# Fitting a minibinder to a Thermoprotei metal-dependent transcriptional regulator

The binder covers a largely hydrophobic, helical surface on a metal-dependent transcriptional regulator from Thermoprotei. Aromatic rings fill the middle, with glutamates to one side and the target's N-terminus to the other. Two helices of the 90-residue minibinder, its second and third, lie across this surface.

Target sequence: MILRLTKRYLEYLVAVHAEEYEGIARLYRIAERLGVKLPSARKTLKELETLGLVLRFPGRGYKLTRAGKEVYRKFIWKHRILETYLCRFLNFSPEEACECASHFDAYIPEEVIGRMCELMGHPPSCPHGYEIPHVDHGGEEE

Starting binder: DEDEIRELEREFRAELRRILERGGRGARQAAMSLAGEFLRRLDQQAEQELERATRRERRRIIREYADAAFNLILIFLILFALFRRRRRRN

A model of the two together, with the target as the first chain:
Amino acid sequence: MILRLTKRYLEYLVAVHAEEYEGIARLYRIAERLGVKLPSARKTLKELETLGLVLRFPGRGYKLTRAGKEVYRKFIWKHRILETYLCRFLNFSPEEACECASHFDAYIPEEVIGRMCELMGHPPSCPHGYEIPHVDHGGEEE
Amino acid sequence: DEDEIRELEREFRAELRRILERGGRGARQAAMSLAGEFLRRLDQQAEQELERATRRERRRIIREYADAAFNLILIFLILFALFRRRRRRN
Repeated sequence: MILRLTKRYLEYLVAVHAEEYEGIARLYRIAERLGVKLPSARKTLKELETLGLVLRFPGRGYKLTRAGKEVYRKFIWKHRILETYLCRFLNFSPEEACECASHFDAYIPEEVIGRMCELMGHPPSCPHGYEIPHVDHGGEEE
Repeated sequence: DEDEIRELEREFRAELRRILERGGRGARQAAMSLAGEFLRRLDQQAEQELERATRRERRRIIREYADAAFNLILIFLILFALFRRRRRRN
């Protein structure tokens, strides 16, 4: 399904990034992190390879492409900005904000997240203390 | 289909409002669970329409359902903001 597939793809990019030990994320570690079976992970990673978001190294594993890293950073930015917004303006706890943001993050337009980011003065970290990677916003939003 | 999307949005708004009016310690978790459920329902409807769609129709259907998903998120944020203000007055 398109909307669920988009969220699933983004979760895989996060997993590949997190499991890149010495630059290569192994299939079994990606599958274990995501709680999915190896055939399912292999299929999704092949789809991501076709989209140009991951590179496969036969017999070794996977790595994010430059495009894959850009998509990953934008997704993490959206998630963490949304968490911060929920905590600051809607009085969510950090844990509740993370759960809520996980439902919404793949679906919120980048422009809306950008407005939230500006409203909050480009917060450097999320409620859990993790760095918020900021996308370049050099004037395209006018 | 547009009529089904509007009905789903209306249903979501009504159910979310009831949760927030009732309030309580579990209201926030119930609201988040409701949002997740309705986003999943949108995903299912989109999948069904895309299975029957021509290539020309697919982009329109994707946009329509993406807009619907965002509308659910807006409803969630707006209602939470409104009920947060009410709680402060009480």

All structures and binding changes here come from computation, and none is confirmed by measurement. Each round mutates the binder and compares it with the working design, the best so far, which is initially the starting binder.

## Round 1: Glu47Ser/Ala66Ile

Binder Glu47 rests against target Met1, and binder Ala66 grazes target Leu3. Is the Glu47Ser/Ala66Ile variant predicted to bind worse?

Yes, far worse, and it is dropped. No reliable complex emerges. Shortening one side chain or adding branched bulk at the other could be responsible.

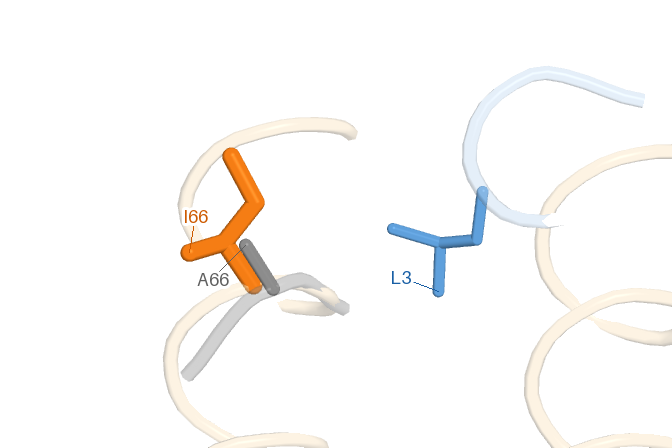
Ala66Ile near target Leu3, overlaid on the earlier pose, with the old side chain gray, the new one orange and the target blue. Only one of the repeated predictions is pictured each time, with dashes for its possible hydrogen bonds; a bond that most other predictions lack is treated as absent in the text.

## Round 2: Leu39Phe

Binder Leu39, on helix 2, nestles against target Phe104 and Tyr107. Does Leu39Phe raise predicted binding?

It doesn't; it lowers it, so leucine stays. The variant has no dependable pose. A rigid ring may fit poorly where leucine meets the two aromatics.

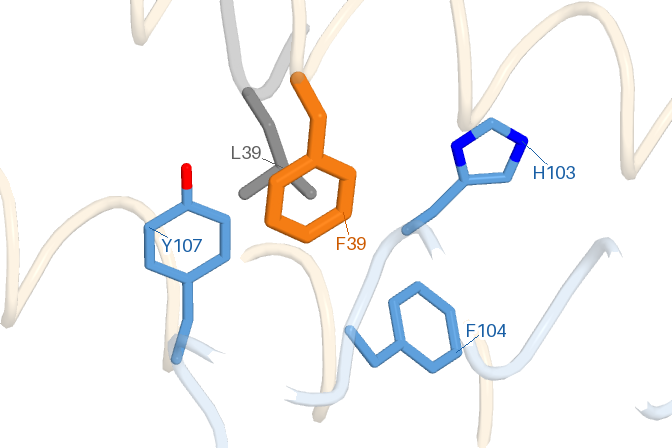
Leu39Phe with target His103, Phe104 and Tyr107.

## Round 3: Glu47Tyr

Binder Glu47, on helix 2, touches target Met1. Is Glu47Tyr expected to improve binding, or is it a liability?

It's a liability and is set aside. The tyrosine lies against target Arg4, and the pose shifts. Binder Arg28 gains a salt bridge to target Glu99 but loses its hold on target Leu90, Asn91 and Phe92. That loss may outweigh the new contacts.

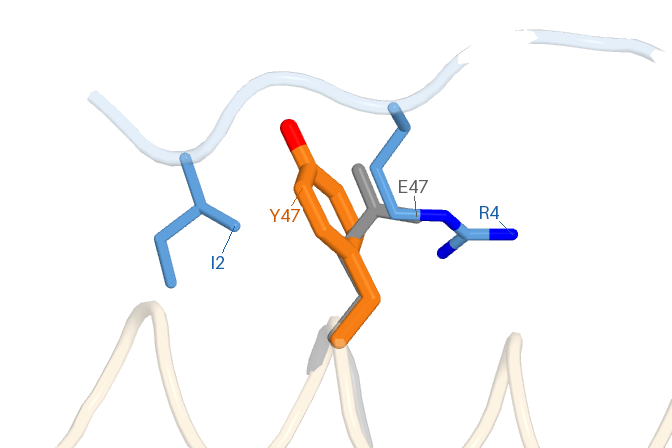
Glu47Tyr near target Ile2 and Arg4, with the old binder overlaid on the new pose.

## Round 4: Asp43Phe/Phe76Ile

Binder Asp43 contacts target Met1, Leu3 and Arg4, hydrogen-bonding to the Arg4 backbone. Binder Phe76 sits against target Phe92, Cys100 and Phe104. With Asp43Phe/Phe76Ile, is computed binding increased, decreased or unchanged?

Decreased, sharply, with no credible pose, and the pair is discarded. Losing either a hydrogen-bonding side chain or a central ring could explain it.

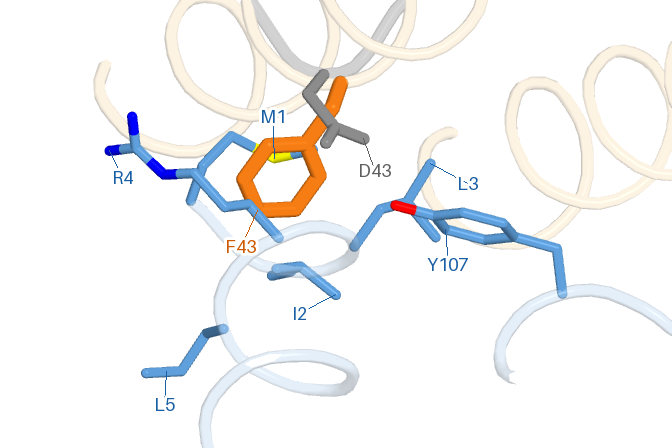
Asp43Phe near target Met1, Leu3, Arg4 and Tyr107, overlaid on the earlier pose.

## Round 5: Glu47Leu

Binder Glu47 still leans on target Met1. Does Glu47Leu leave predicted binding unchanged?

No, it falls steeply, and glutamate stays. The model finds no convincing placement. As tyrosine also fares poorly, this site near the target's N-terminus and Arg4 may prefer an acidic side chain to a hydrophobic one.

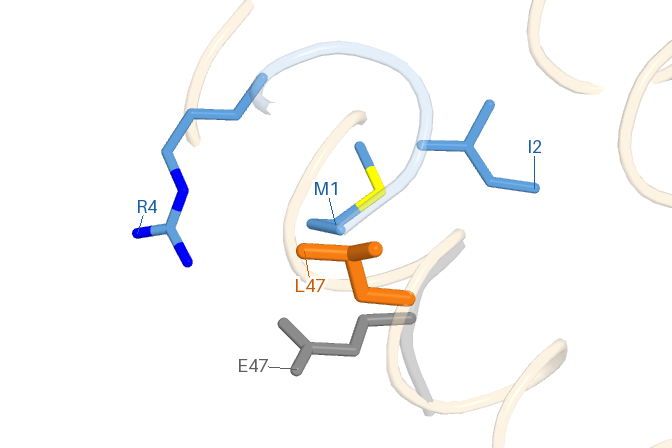
Glu47Leu near target Met1, Ile2 and Arg4, overlaid on the earlier pose.

## Round 6: Arg28Gly

Binder Arg28 forms a salt bridge with target Glu96, lies against Phe92 and hydrogen-bonds to the Leu90 and Asn91 backbone. Is the Arg28Gly variant expected to bind worse?

Yes, much worse, so arginine is retained. No trustworthy pose remains. Glycine can make none of those side-chain contacts and may also loosen helix 2.

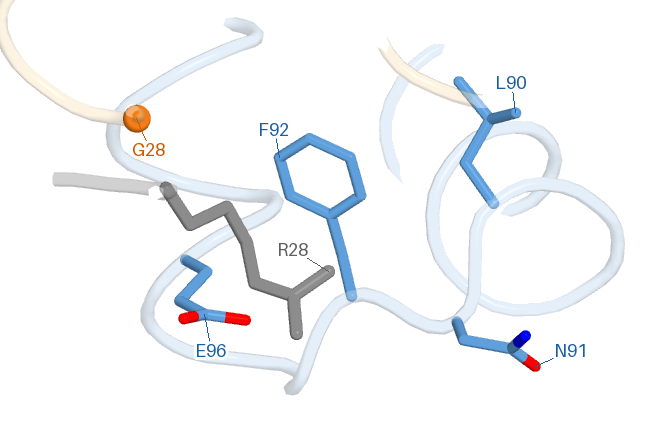
Arg28Gly with target Leu90, Asn91, Phe92 and Glu96.

## Round 7: Leu39Ala/Glu47Asp

Binder Leu39 meets target Phe104 and Tyr107, while binder Glu47 meets target Met1. Does Leu39Ala/Glu47Asp raise modelled binding?

It doesn't; it lowers it greatly, and neither mutation is kept. The pose is uncertain. Alanine may leave a gap and aspartate may lack reach, but their effects cannot be separated.

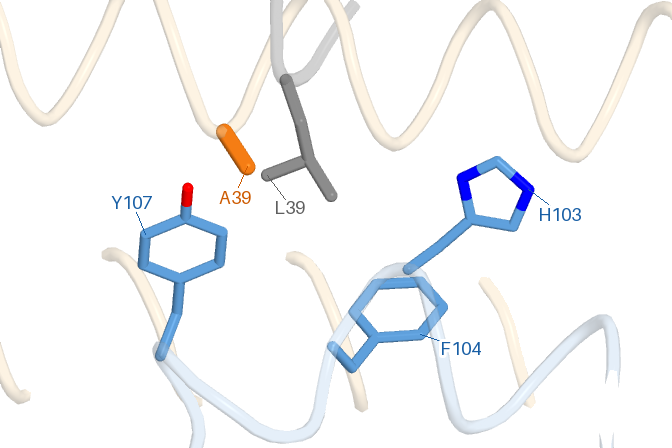
Leu39Ala with target His103, Phe104 and Tyr107.

## Round 8: Leu77Ile

Binder Leu77, on helix 3, brushes target Tyr85, Leu86, Leu90 and Met116. Does Leu77Ile improve predicted binding, or is it a liability?

It's a liability, so leucine remains. Isoleucine brushes only Leu90. Elsewhere, binder Asp43 gains a salt bridge to target Arg4, but contacts with target Met1 and Phe92 are lost. Branching nearer the backbone may alter how the helices sit.

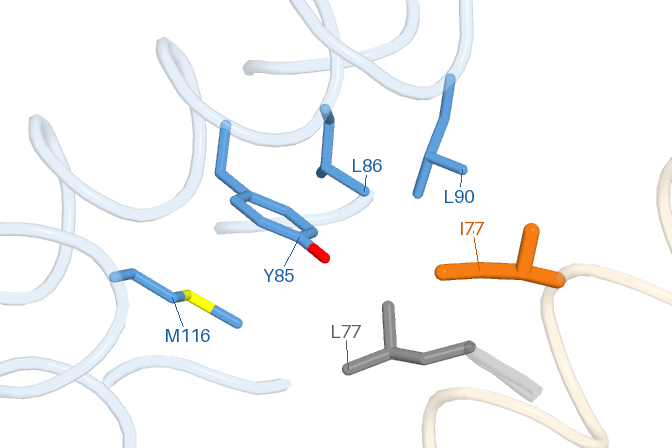
Leu77Ile with target Tyr85, Leu86, Leu90 and Met116.

## Round 9: Arg84Gln

Binder Arg84, late in helix 3, lies against target Phe89 and Leu90 and hydrogen-bonds to the Phe89 backbone. With Arg84Gln, is predicted binding increased, decreased or unchanged?

Increased, and this variant becomes the working design. Glutamine contacts only Leu90, so the contacts don't explain the gain. Removing a positive charge from the binder's arginine-rich end may help.

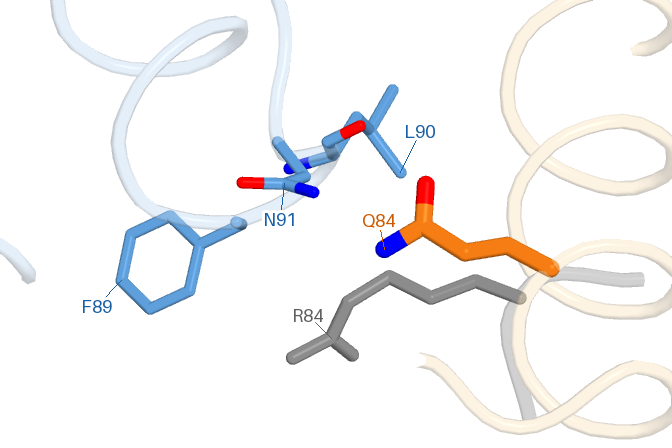
Arg84Gln with target Phe89, Leu90 and Asn91.

## Round 10: Ala66Gln

Binder Ala66, on helix 3, has no consistent target contact in the working design. Does Ala66Gln leave computed binding unchanged?

Yes, essentially, and alanine stays. Glutamine only skims target Leu3, probably too lightly to matter.

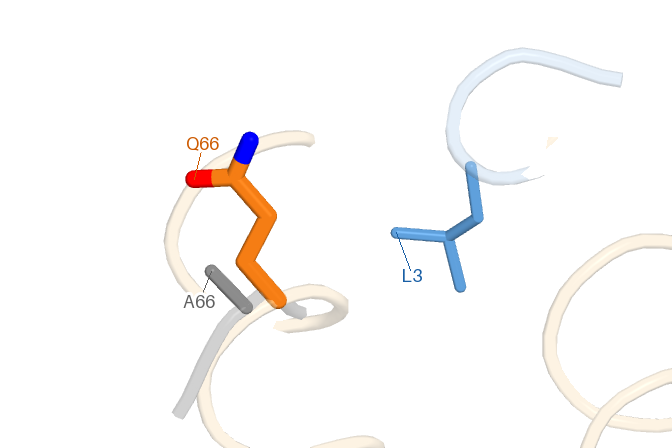
Ala66Gln near target Leu3.

## Round 11: Met32Ile

Binder Met32, on helix 2, now rests on target Phe92, Glu96 and Cys100. Is the Met32Ile variant predicted to bind worse?

No, better, and the mutation joins Gln84 in the working design. Isoleucine keeps those partners and adds target Glu99, while binder Ile62 picks up target Met1. A compact, less flexible hydrophobic side chain may fill this spot more snugly.

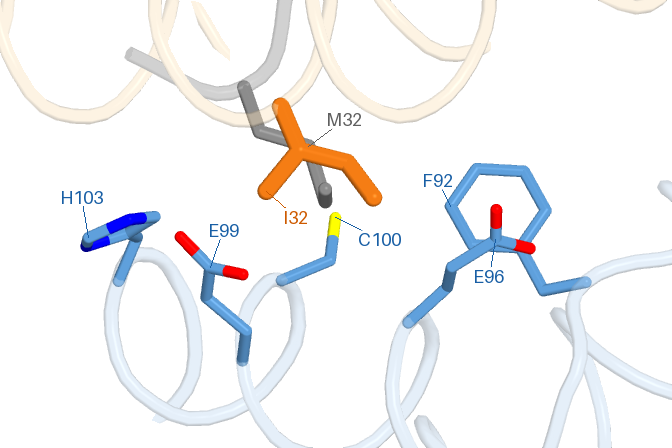
Met32Ile with target Phe92, Glu96, Glu99 and Cys100.

## Round 12: Phe76Met

Binder Phe76, on helix 3, packs against target Phe92, Cys100 and Phe104. Does Phe76Met raise predicted binding?

It doesn't; it lowers it substantially, so the ring stays. Methionine keeps Cys100 and Phe104 but loses Phe92, and binder Leu39 parts from target Tyr107. New hydrogen bonds elsewhere do not compensate. A broad ring is probably needed to span the two target phenylalanines, which also fits round 4.

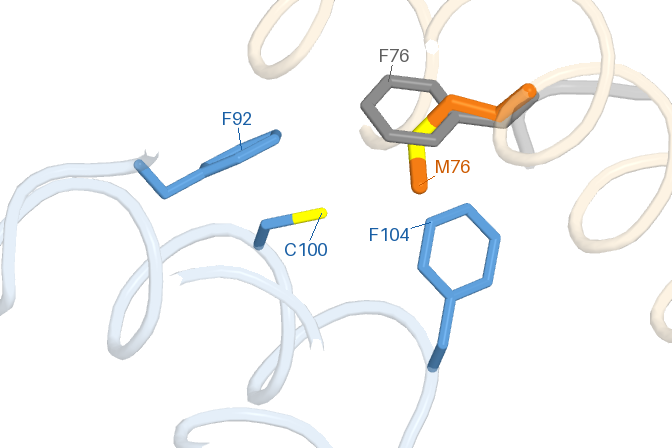
Phe76Met with target Phe92, Cys100 and Phe104.

## Round 13: Asp43Gly/Phe70Met

Binder Asp43 now holds target Arg4 by a salt bridge and a backbone hydrogen bond. Binder Phe70 covers target Ile108, Pro109 and Val112. Is Asp43Gly/Phe70Met expected to improve binding, or is it a liability?

It's a severe liability and is dropped. No reliable pose is found. The lost polar link, the lost ring or both could be the cause.

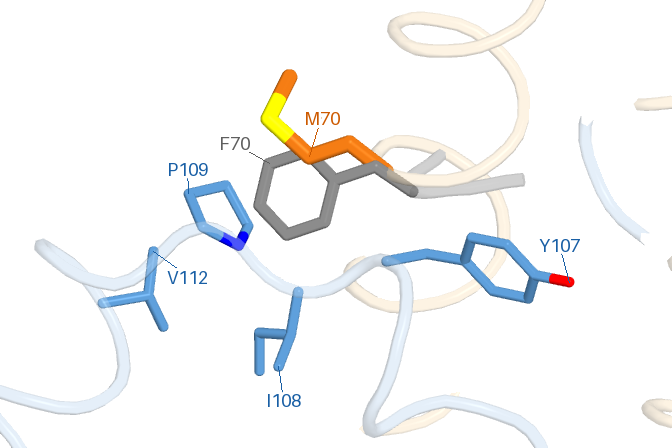
Phe70Met with target Tyr107, Ile108, Pro109 and Val112.

## Round 14: Leu42Phe

Binder Leu42, on helix 2, makes no lasting contact with the target. With Leu42Phe, is modelled binding increased, decreased or unchanged?

About unchanged, and leucine is kept. The ring finds no steady partner either, which likely explains the result, although a salt bridge between binder Glu47 and target Arg4 disappears.

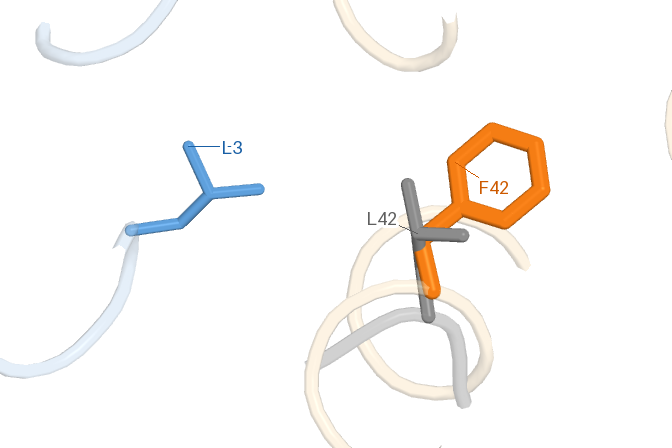
Leu42Phe near target Leu3.

## Round 15: Asp43Glu

Binder Asp43 engages both the side chain and the backbone of target Arg4. Does Asp43Glu leave predicted binding unchanged?

Yes, roughly, so aspartate stays. The longer glutamate instead lies against target Tyr107 and hydrogen-bonds to it. One polar attachment seems to stand in for another.

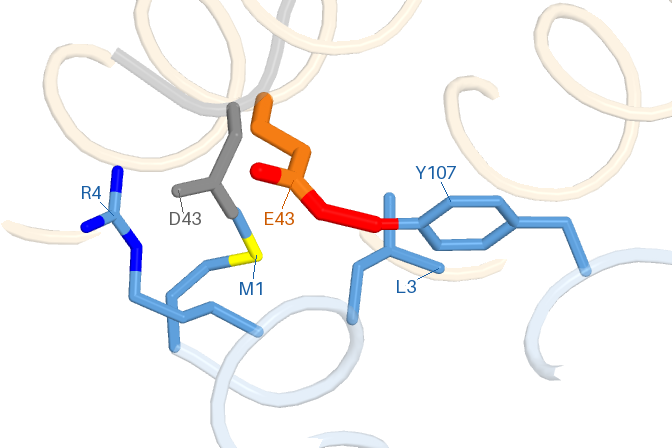
Asp43Glu with target Met1, Leu3, Arg4 and Tyr107.

## Round 16: Ile62Ala

Binder Ile62, on helix 3, touches target Met1 and Ile2. Is the Ile62Ala variant expected to bind worse?

No, about equally, and the working design is unaltered. Alanine still reaches Ile2, suggesting that the extra bulk and the Met1 contact contribute little.

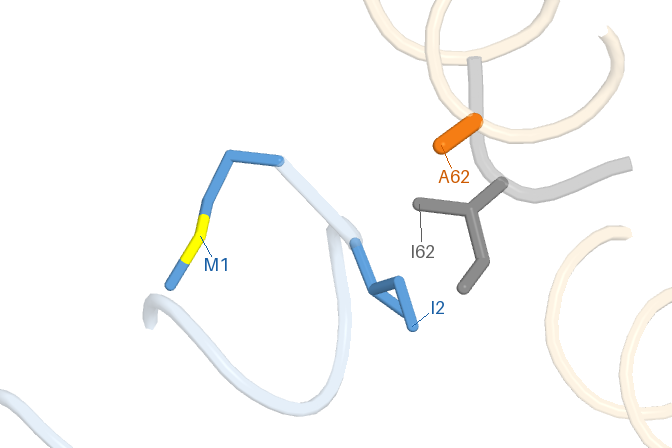
Ile62Ala with target Met1 and Ile2.

## Round 17: Phe80Met/Gln84Glu

Binder Phe80 lies against target Leu90 and Phe92. Binder Gln84 touches Leu90 and, in the current model, hydrogen-bonds to the target's Phe89 backbone. Does Phe80Met/Gln84Glu raise predicted binding?

It does, and both mutations enter the working design. Methionine keeps both partners, while glutamate contacts Leu90 and Asn91 without that hydrogen bond. Methionine's flexibility or a further reduction in the binder's positive charge could help, but neither mutation is tested alone.

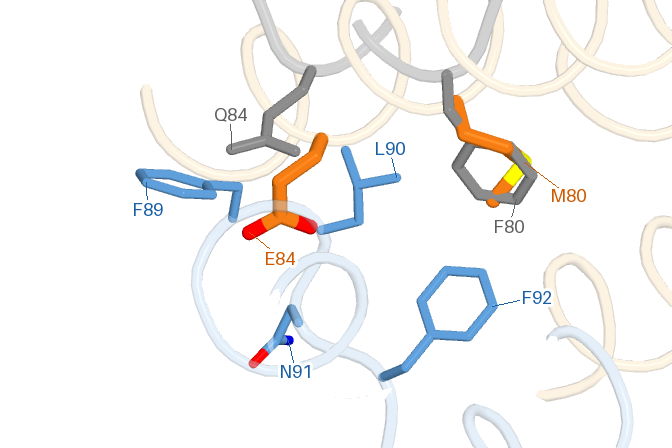
Phe80Met/Gln84Glu with target Phe89, Leu90, Asn91 and Phe92.

## What this target wants

The best design overall carries Met32Ile/Phe80Met/Arg84Glu. It has a confidently modelled interface and is predicted to bind far better than the starting binder.

Final binder: DEDEIRELEREFRAELRRILERGGRGARQAAISLAGEFLRRLDQQAEQELERATRRERRRIIREYADAAFNLILIFLILMALFERRRRRN

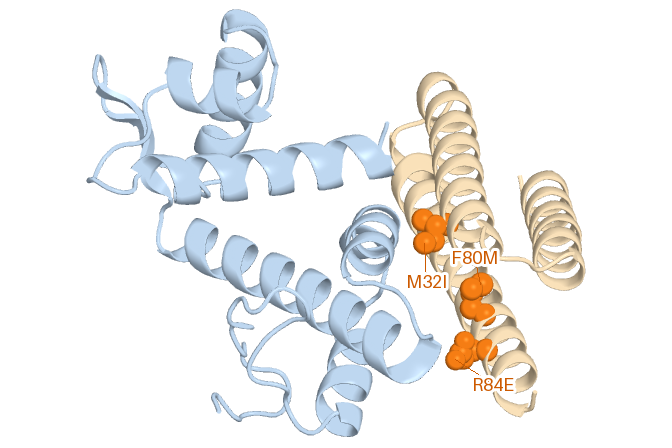
The final complex, with the target pale blue, the binder pale orange and side chains that differ from the start as orange spheres.

The predictions favor a closely fitted hydrophobic center: binder Phe76 spanning target Phe92 and Phe104, Leu39 against target Phe104 and Tyr107, and Ile32 over target Cys100. Binder Phe70 and Ile73 extend this patch over target Ile108, though neither is tested alone.

At the edges, they favor binder Arg28 paired with target Glu96, Glu47 near the target's N-terminus, and either acid at position 43. Beside target Leu90, glutamine is preferred to arginine at binder position 84, and Met80 with Glu84 does better still. Binder positions 42, 62 and 66 tolerate the single mutations tried, without gain.

The predictions argue against stripping the side chain from binder position 28, replacing the ring at 76, putting phenylalanine at 39 or isoleucine at 77, and making 47 hydrophobic.